# Reading a minibinder interface on a MarR-type protein, swap by swap

The starting design was a 73-residue minibinder that rested two helices and a loop against its target, an HTH marR-type domain-containing protein.

Target sequence: MRPVVSWMTKSDDAILEFLAHHGIALPPTAIAFNVENVSRPTIDRRLPKLEEAGLVKRYEDPQGYTEITDRGRDYLAGELDADDLEDVGDE

Starting binder sequence: ETEKEATLRFLREKYGELLKKMIIKKAGISSFSEANVDDPDFMRKMYDFFMEVLGGYFPDVSKEEFQEVLRSL

The two are predicted to dock like this:
């Protein structure tokens, strides 16, 4: 069961599920094209937060390509503790 | 195996399933078997789309090479 994390949104789950399903590095354009009901501006806002939490890895070459991490897969599987994720996402 | 052949194999093996899904959606067809990869207008549109979305990883893939990848899917 996935933890309930105060800073995370339904868009975060949708982005992570899509990345986990394909298991490849993808740019925001591909994510936006494939993820229903999540706009490109939303993706641009969420990816840095997901990266800060260690749930995705962003590449610099080519810039912006993003791939889910093992920690991101653990989140989707309900294997992370909510407290661990709350500490990363706090301001 | 040449560097280009390795690139096309990587595209086919790692991105092939996603390519099929994206082309189905972009072209408005029901399945990938309906993709008319021999039609020049279809290929121009799909190649432009491919380069827009994935060209960062595959900048040196030509339209003709992309066509052959699609035929192999």
């Amino acid at each position: 069961m996935r933890p309930v994390v105060s800073w995370m949104t339904k868009s975060d789950d949708a982005i992570l599920e899509f990345l986990a399903h394909h298991g490849i590095a993808l740019p925001p354009t591909a994510i936006a094209f494939n993820v229903e009901n999540v706009s490109r501006p939303t993706i641009d806002r969420r990816l840095p937060k997901l990266e800060e939490a260690g749930l995705v890895k962003r590449y610099e070459d080519p810039q912006g390509y993003t791939e889910i991490t093992d920690r991101g897969r653990d989140y989707l599987a309900g294997e992370l503790d909510a407290d661990d994720l709350e500490d990363v996402g706090d301001e | 195996e040449t560097e280009k052949e390795a690139t096309l194999r990587f595209l086919r093996e790692k991105y092939g399933e996603l390519l099929k899904k994206m082309i189905i959606k972009k072209a408005g067809i029901s399945s990938f078997s309906e993709a008319n990869v021999d039609d020049p207008d279809f290929m121009r549109k799909m190649y432009d789309f491919f380069m827009e979305v994935l060209g960062g990883y595959f900048p040196d893939v030509s339209k003709e090479e992309f066509q052959e990848v699609l035929r192999s899917l």

Along the binder's first helix, Tyr15 and Leu18 covered a largely hydrophobic target patch formed by Phe18, His22, Ile24 and Leu26. Further along, binder Lys21 met target His22, while binder Met22 and Lys25 gathered around target Phe33, joined by Phe49 from the second helix. Binder Val53 lay against target Ala30, and binder Leu54, Gly56 and Tyr57 made backbone hydrogen bonds to target Tyr65.

All structures and binding effects described here were computed, not measured. Each candidate was compared with the working design, meaning the best one so far.

## Candidate 1: p.Lys25Gly

Binder Lys25, in the first helix, lay against target Phe33, hydrogen-bonded to its backbone and formed a salt bridge with target Glu36. With glycine there, predicted affinity fell sharply.

The candidate could not be placed reliably on the target. Glycine has no side chain to make those contacts and also tends to loosen helices, so either loss may have mattered.

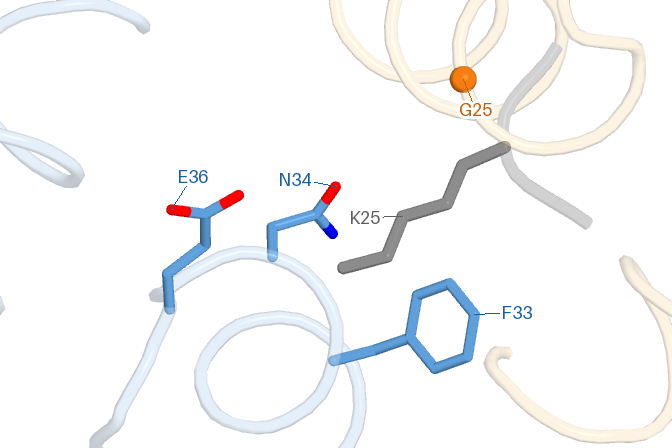
The p.Lys25Gly swap, with the old side chain in gray, the new residue in orange and target Phe33, Asn34 and Glu36 in blue. These views use one predicted model apiece and draw its polar contacts as dashes; the text counts only contacts that most of the models share.

## Candidate 2: p.Glu34Ser

Binder Glu34 sat in a loop and had no lasting contact with the target. Serine left predicted affinity about the same, and the starting design was retained.

The new residue made no steady contact either, suggesting that the negative charge here mattered little to the interface.

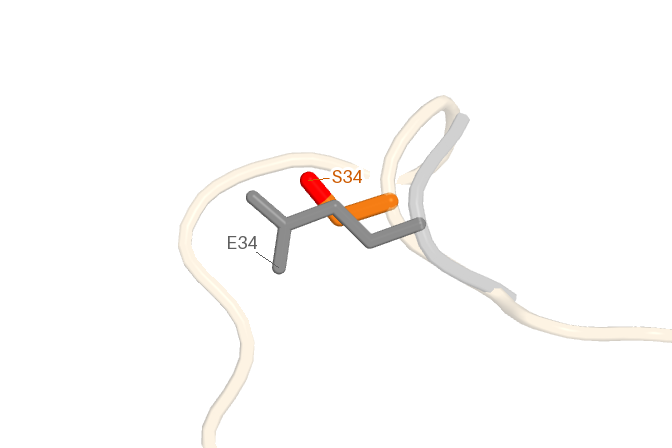
The p.Glu34Ser swap, with no target residue close enough to draw.

## Candidate 3: p.Met51Arg

Binder Met51, in the second helix, also lacked a steady partner on the target. Predicted affinity rose with arginine, and this candidate became the working design.

Arg51 did not engage the target consistently. Elsewhere, binder Leu18 gained packing against target Ile24, while binder Tyr57 lost its contact with target Ala25 and its backbone hydrogen bond to target Tyr65. An indirect adjustment is possible, but these contacts do not establish the cause.

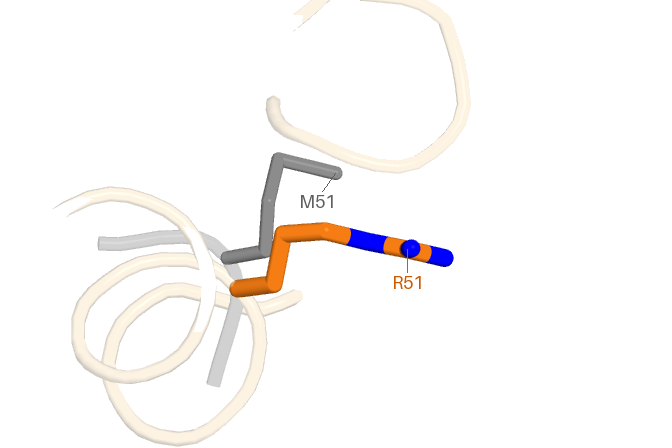
The p.Met51Arg swap, with no target residue near enough to show.

## Candidate 4: p.Asp38Asn

Binder Asp38 was a loop residue without a persistent target contact. The predicted effect of its neutral counterpart, asparagine, was negative.

Asn38 likewise found no steady partner, and binder Tyr57 regained its backbone hydrogen bond to target Tyr65. The contacts leave the decline unexplained.

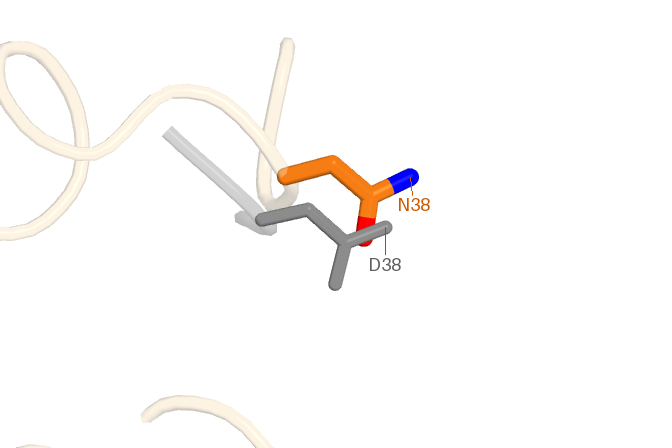
The p.Asp38Asn swap, with no target residue within drawing range.

## Candidate 5: p.Leu18Pro

Binder Leu18 reached from the first helix to target Phe18, His22, Ile24 and Leu26. Proline brought a large fall in predicted affinity.

No dependable bound arrangement emerged. Proline lacks the backbone NH used in helical hydrogen bonding, so it probably disturbed the helix as well as removing a well-fitted hydrophobic side chain.

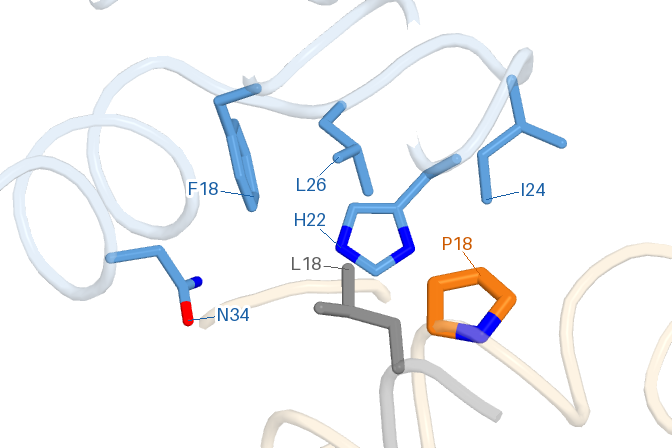
The p.Leu18Pro swap beside target Phe18, His22, Ile24, Leu26 and Asn34.

## Candidate 6: p.Tyr15Val

Binder Tyr15, in the first helix, rested on target Ile24 and Leu26 and hydrogen-bonded to the backbone of target Ala25. Predicted affinity fell steeply when it became valine.

Val15 kept only the Ile24 contact. Binder Leu18 lost its own packing against that residue, although binder Gly56 gained a backbone hydrogen bond to target Tyr65. Valine may be too short to cover the patch, and its branching next to the backbone is less favorable in a helix.

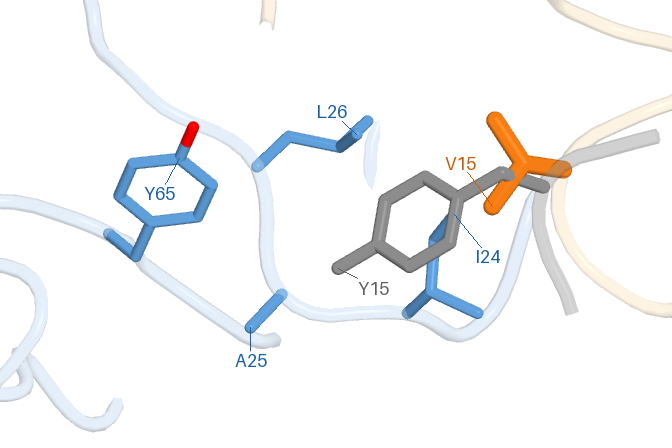
The p.Tyr15Val swap with target Ile24, Ala25, Leu26 and Tyr65.

## Candidate 7: p.Met22Thr

Binder Met22 extended from the first helix onto target Phe33 and Asn34. Threonine had a strongly negative predicted effect.

The binder's position on the target became uncertain. A short, polar, branched side chain probably could not follow this surface as the long, flexible methionine had.

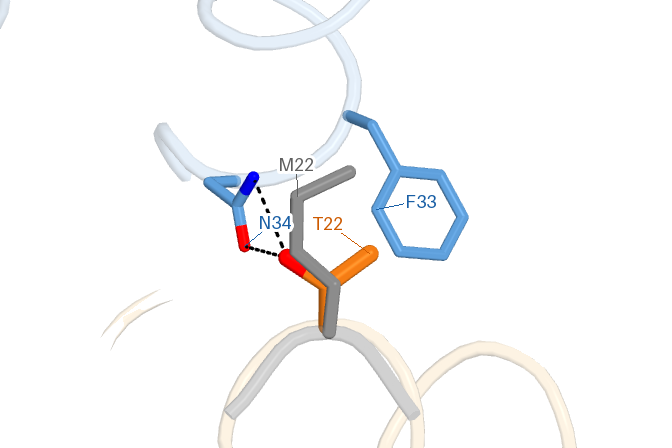
The p.Met22Thr swap next to target Phe33 and Asn34.

## Candidate 8: p.Lys25His

In the working design, binder Lys25 leaned on target Phe33 and hydrogen-bonded to its backbone. With histidine, predicted affinity fell a long way.

His25 only grazed Phe33, while binder Tyr57 recovered its backbone hydrogen bond to target Tyr65. Together with the glycine result, this suggests that the site needed lysine's reach, with a hydrocarbon stem for packing and a terminal amine for hydrogen bonding.

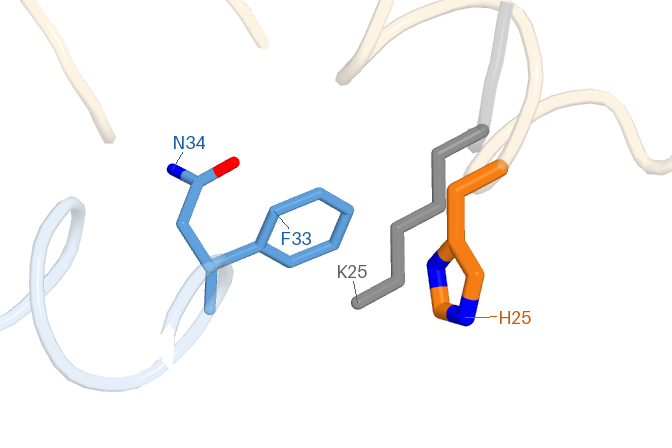
The p.Lys25His swap alongside target Phe33 and Asn34.

## Candidate 9: p.Met22Phe

Binder Met22, which contacted target Phe33 and Asn34, was next exchanged for phenylalanine. The fall in predicted affinity was large.

This candidate had no trustworthy placement from which to read contacts. Hydrophobicity alone was apparently insufficient, perhaps because a rigid ring could not bend into the space that methionine occupied.

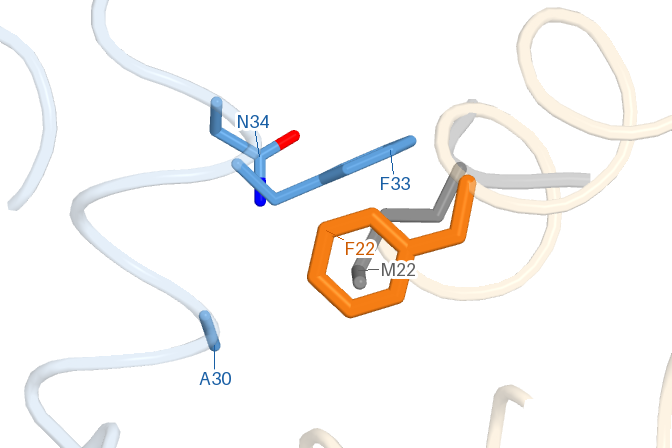
The p.Met22Phe variant laid onto the earlier design's pose, with target Ala30, Phe33 and Asn34.

## Candidate 10: p.Lys26Gly

Binder Lys26, in the first helix, only brushed target Phe33. The predicted effect of glycine was strongly negative.

The complex no longer had a well-defined arrangement. Losing so light a contact hardly explains this. More plausibly, glycine destabilized the stretch of binder helix that presented Met22 and Lys25.

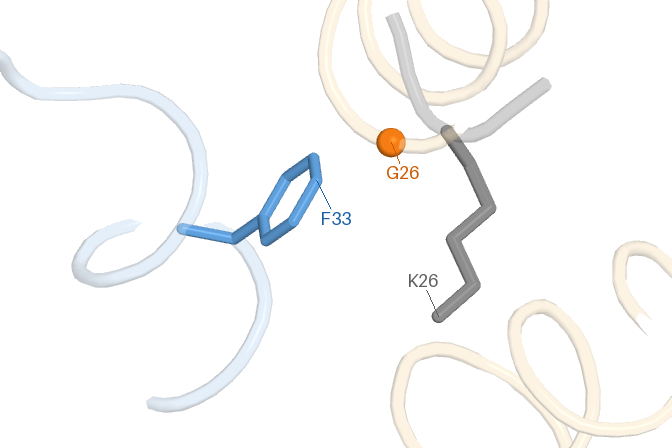
The p.Lys26Gly swap near target Phe33.

## Candidate 11: p.Tyr57Gly

Binder Tyr57, in the loop after the second helix, lay against target Pro62 and Tyr65. Replacing it with glycine raised predicted affinity, and the working design now carried p.Met51Arg + p.Tyr57Gly.

Gly57 scarcely touched those two residues, but binder Leu54 gained packing against target Pro27. Removing the ring, or freeing the loop's backbone, may have let the end of the second helix settle more favorably.

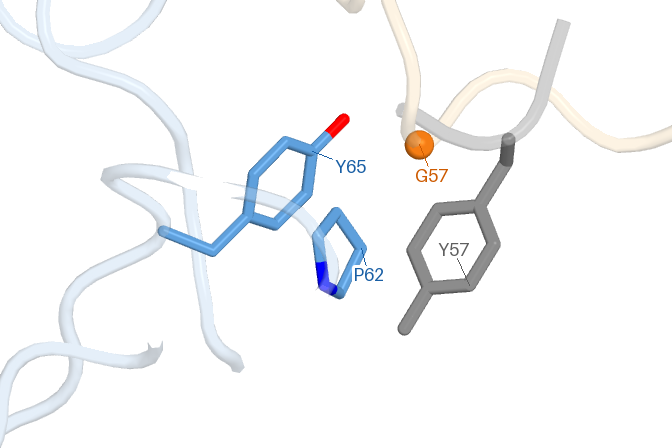
The p.Tyr57Gly swap beside target Pro62 and Tyr65.

## Candidate 12: p.Leu18Phe

Binder Leu18 sat among target Phe18, His22, Ile24 and Leu26. When it was enlarged to phenylalanine, predicted affinity fell.

The new ring kept target His22, Ile24 and Leu26 and reached Ala30, but missed the target's Phe18. Binder Met22 also lost contact with target Asn34. The extra bulk probably shifted the packing, a milder disturbance than proline had caused.

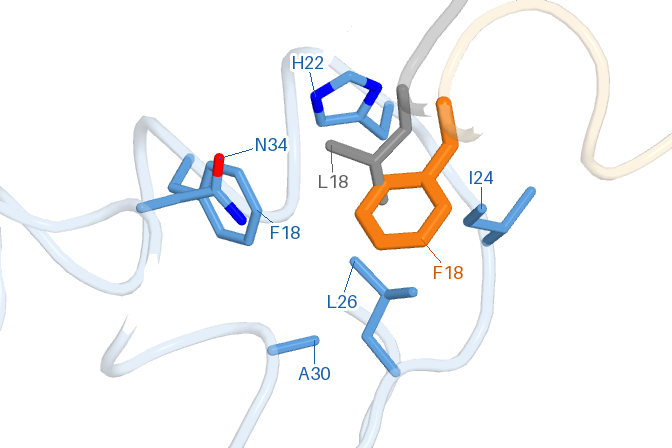
The p.Leu18Phe swap among target Phe18, His22, Ile24, Leu26, Ala30 and Asn34.

## Candidate 13: p.Met22Val

Binder Met22 still spanned target Phe33 and Asn34 in the working design. Valine sent predicted affinity sharply down.

Val22 touched Phe33 but no longer reached Asn34. With threonine and phenylalanine also disfavored, the likeliest reading is that this position needed both length and flexibility.

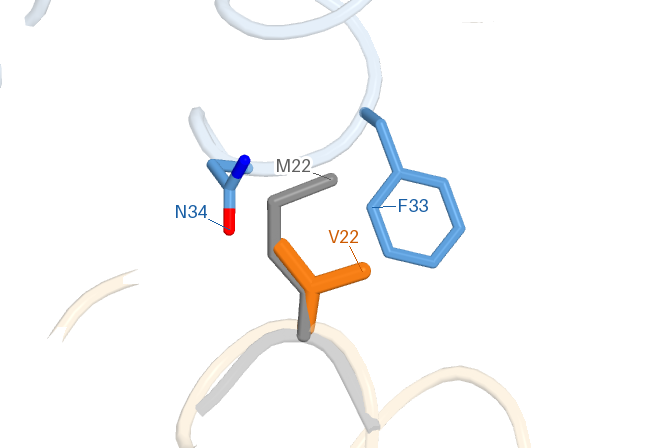
The p.Met22Val swap with target Phe33 and Asn34.

## Candidate 14: p.Leu54Lys

Binder Leu54, in the second helix, rested against target Pro27 and made a backbone hydrogen bond to target Tyr65. Lysine produced a large negative predicted effect.

The hydrogen bond, which required no particular side chain, survived, but the Pro27 packing disappeared. A new contact between binder Phe58 and target Tyr65 did not compensate. Proline's nonpolar ring was probably better matched by leucine than by a charged residue.

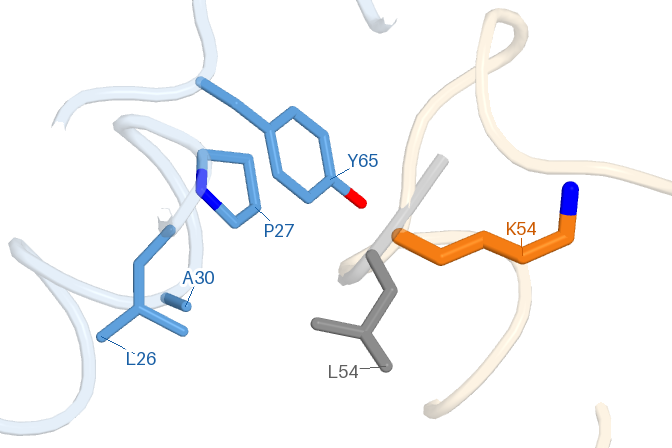
The p.Leu54Lys swap near target Leu26, Pro27, Ala30 and Tyr65.

## Candidate 15: p.Gly57Phe

Binder Gly57 made only glancing contact with target Pro62 and Tyr65. Predicted affinity fell heavily with phenylalanine in its place.

Phe57 packed against target Ala25, Pro62 and Tyr65 and made a backbone hydrogen bond to Tyr65, so added contacts did not guarantee a better prediction. Both aromatic residues fared worse here than glycine, suggesting that a ring imposed a cost on the loop's shape or the binder's seating.

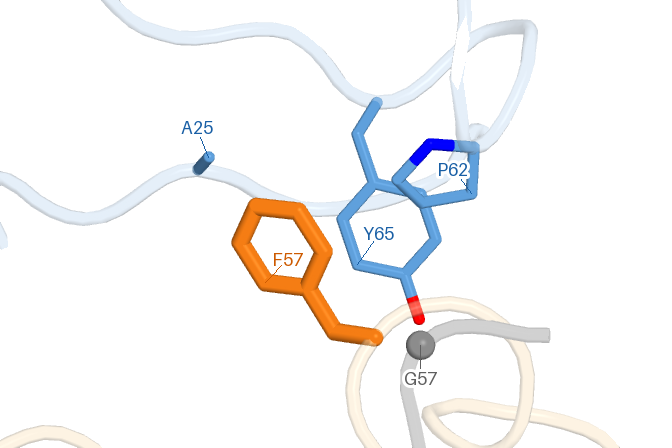
The p.Gly57Phe swap alongside target Ala25, Pro62 and Tyr65.

## Candidate 16: p.Phe49Tyr

Binder Phe49 met target Phe33 from the second helix. Tyrosine, which adds just a hydroxyl, had a strongly negative predicted effect.

Tyr49 still lay against Phe33, and binder Glu17 gained a contact with target His21. Neither accounts for the fall. One possibility is that the hydroxyl entered a tight, nonpolar space without a hydrogen-bonding partner.

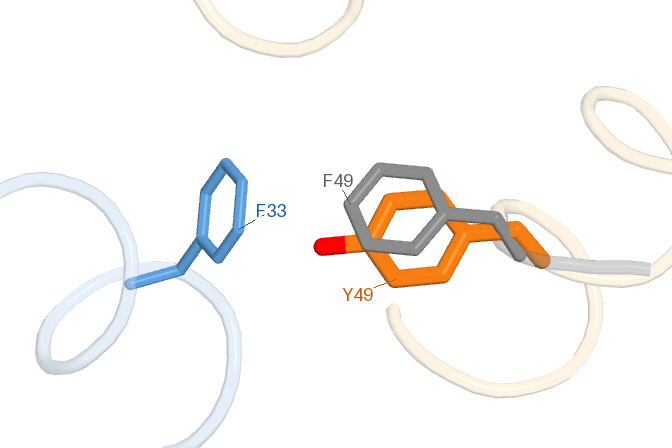
The p.Phe49Tyr swap next to target Phe33.

## Candidate 17: p.Lys21Arg

Binder Lys21, in the first helix, by now only skimmed target His22. Predicted affinity held roughly steady with arginine, and the swap was not carried forward.

Arg21 packed against target Phe18 and hydrogen-bonded to target His22 and Asn34, including the latter's backbone. The cost of ordering a long side chain and stripping away its water may have offset these interactions.

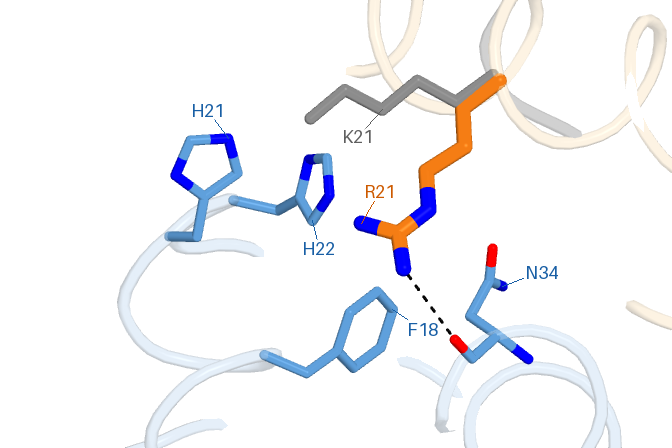
The p.Lys21Arg swap with target Phe18, His21, His22 and Asn34.

## Candidate 18: p.Tyr15Leu

Binder Tyr15 lay on target Ile24 and hydrogen-bonded to the backbone of target Ala25. The predicted effect of leucine was about neutral, so the working design kept tyrosine.

Leu15 preserved the Ile24 packing without the hydrogen bond. That bond therefore seemed dispensable, and valine's earlier result more likely reflected its shorter reach or poorer fit to a helix, although the two swaps were made in different working designs.

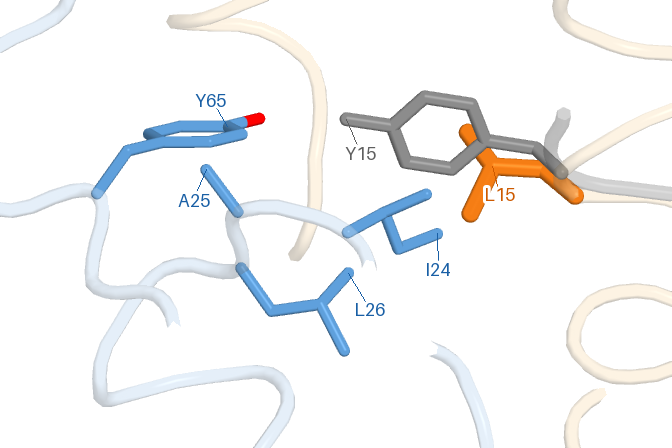
The p.Tyr15Leu swap beside target Ile24, Ala25, Leu26 and Tyr65.

## The final design: p.Met51Arg + p.Tyr57Gly

The best design overall was candidate 11. Its predicted affinity was far above that of the start, and its interface was modelled with confidence.

Final binder sequence: ETEKEATLRFLREKYGELLKKMIIKKAGISSFSEANVDDPDFMRKMYDFFREVLGGGFPDVSKEEFQEVLRSL

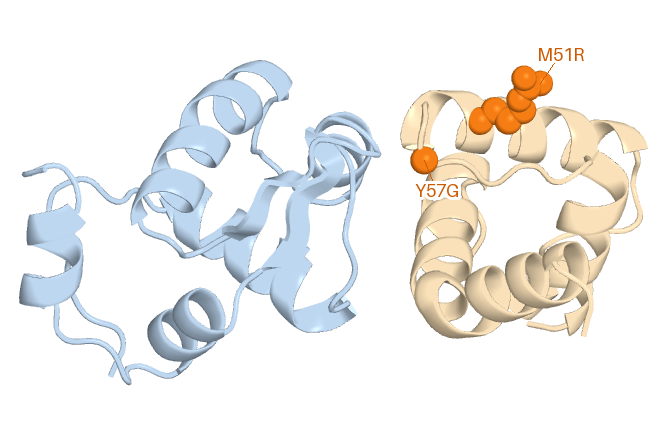
The whole final complex, with the target in pale blue, the binder in pale orange and the changes p.Met51Arg + p.Tyr57Gly as orange spheres.

## What this target wants from a binder

The predictions favored surrounding target Phe33 with three kinds of binder side chain: a flexible methionine at 22, a long, positively charged lysine at 25 and a hydroxyl-free phenylalanine at 49. In the final model, Met22 also reached target Asn34, and Lys25 bonded to the Phe33 backbone and formed a salt bridge with target Glu36. Every replacement tried at these positions lowered predicted affinity greatly.

For the patch around target Ile24, the predictions favored leucine at binder position 18 and a sizeable hydrophobic residue, tyrosine or leucine, at 15. At the end of the second helix, they favored nonpolar Leu54 against target Pro27, with its backbone bonded to target Tyr65, and glycine at binder position 57. Binder Val53 packed against target Thr29 and made a backbone hydrogen bond to it, but was never varied. Outside the steady contacts, binder Arg51 was preferred to methionine and Asp38 to asparagine, for unclear reasons.

On the binder, the predictions disfavored glycine or proline at the first-helix sites tested, short branched residues at 15 and 22, aromatic rings at 18, 22 and 57, and lysine at 54. Extra hydrogen bonds from position 21 brought no clear predicted gain, so the fit of each side chain appeared to matter more than how many contacts it made.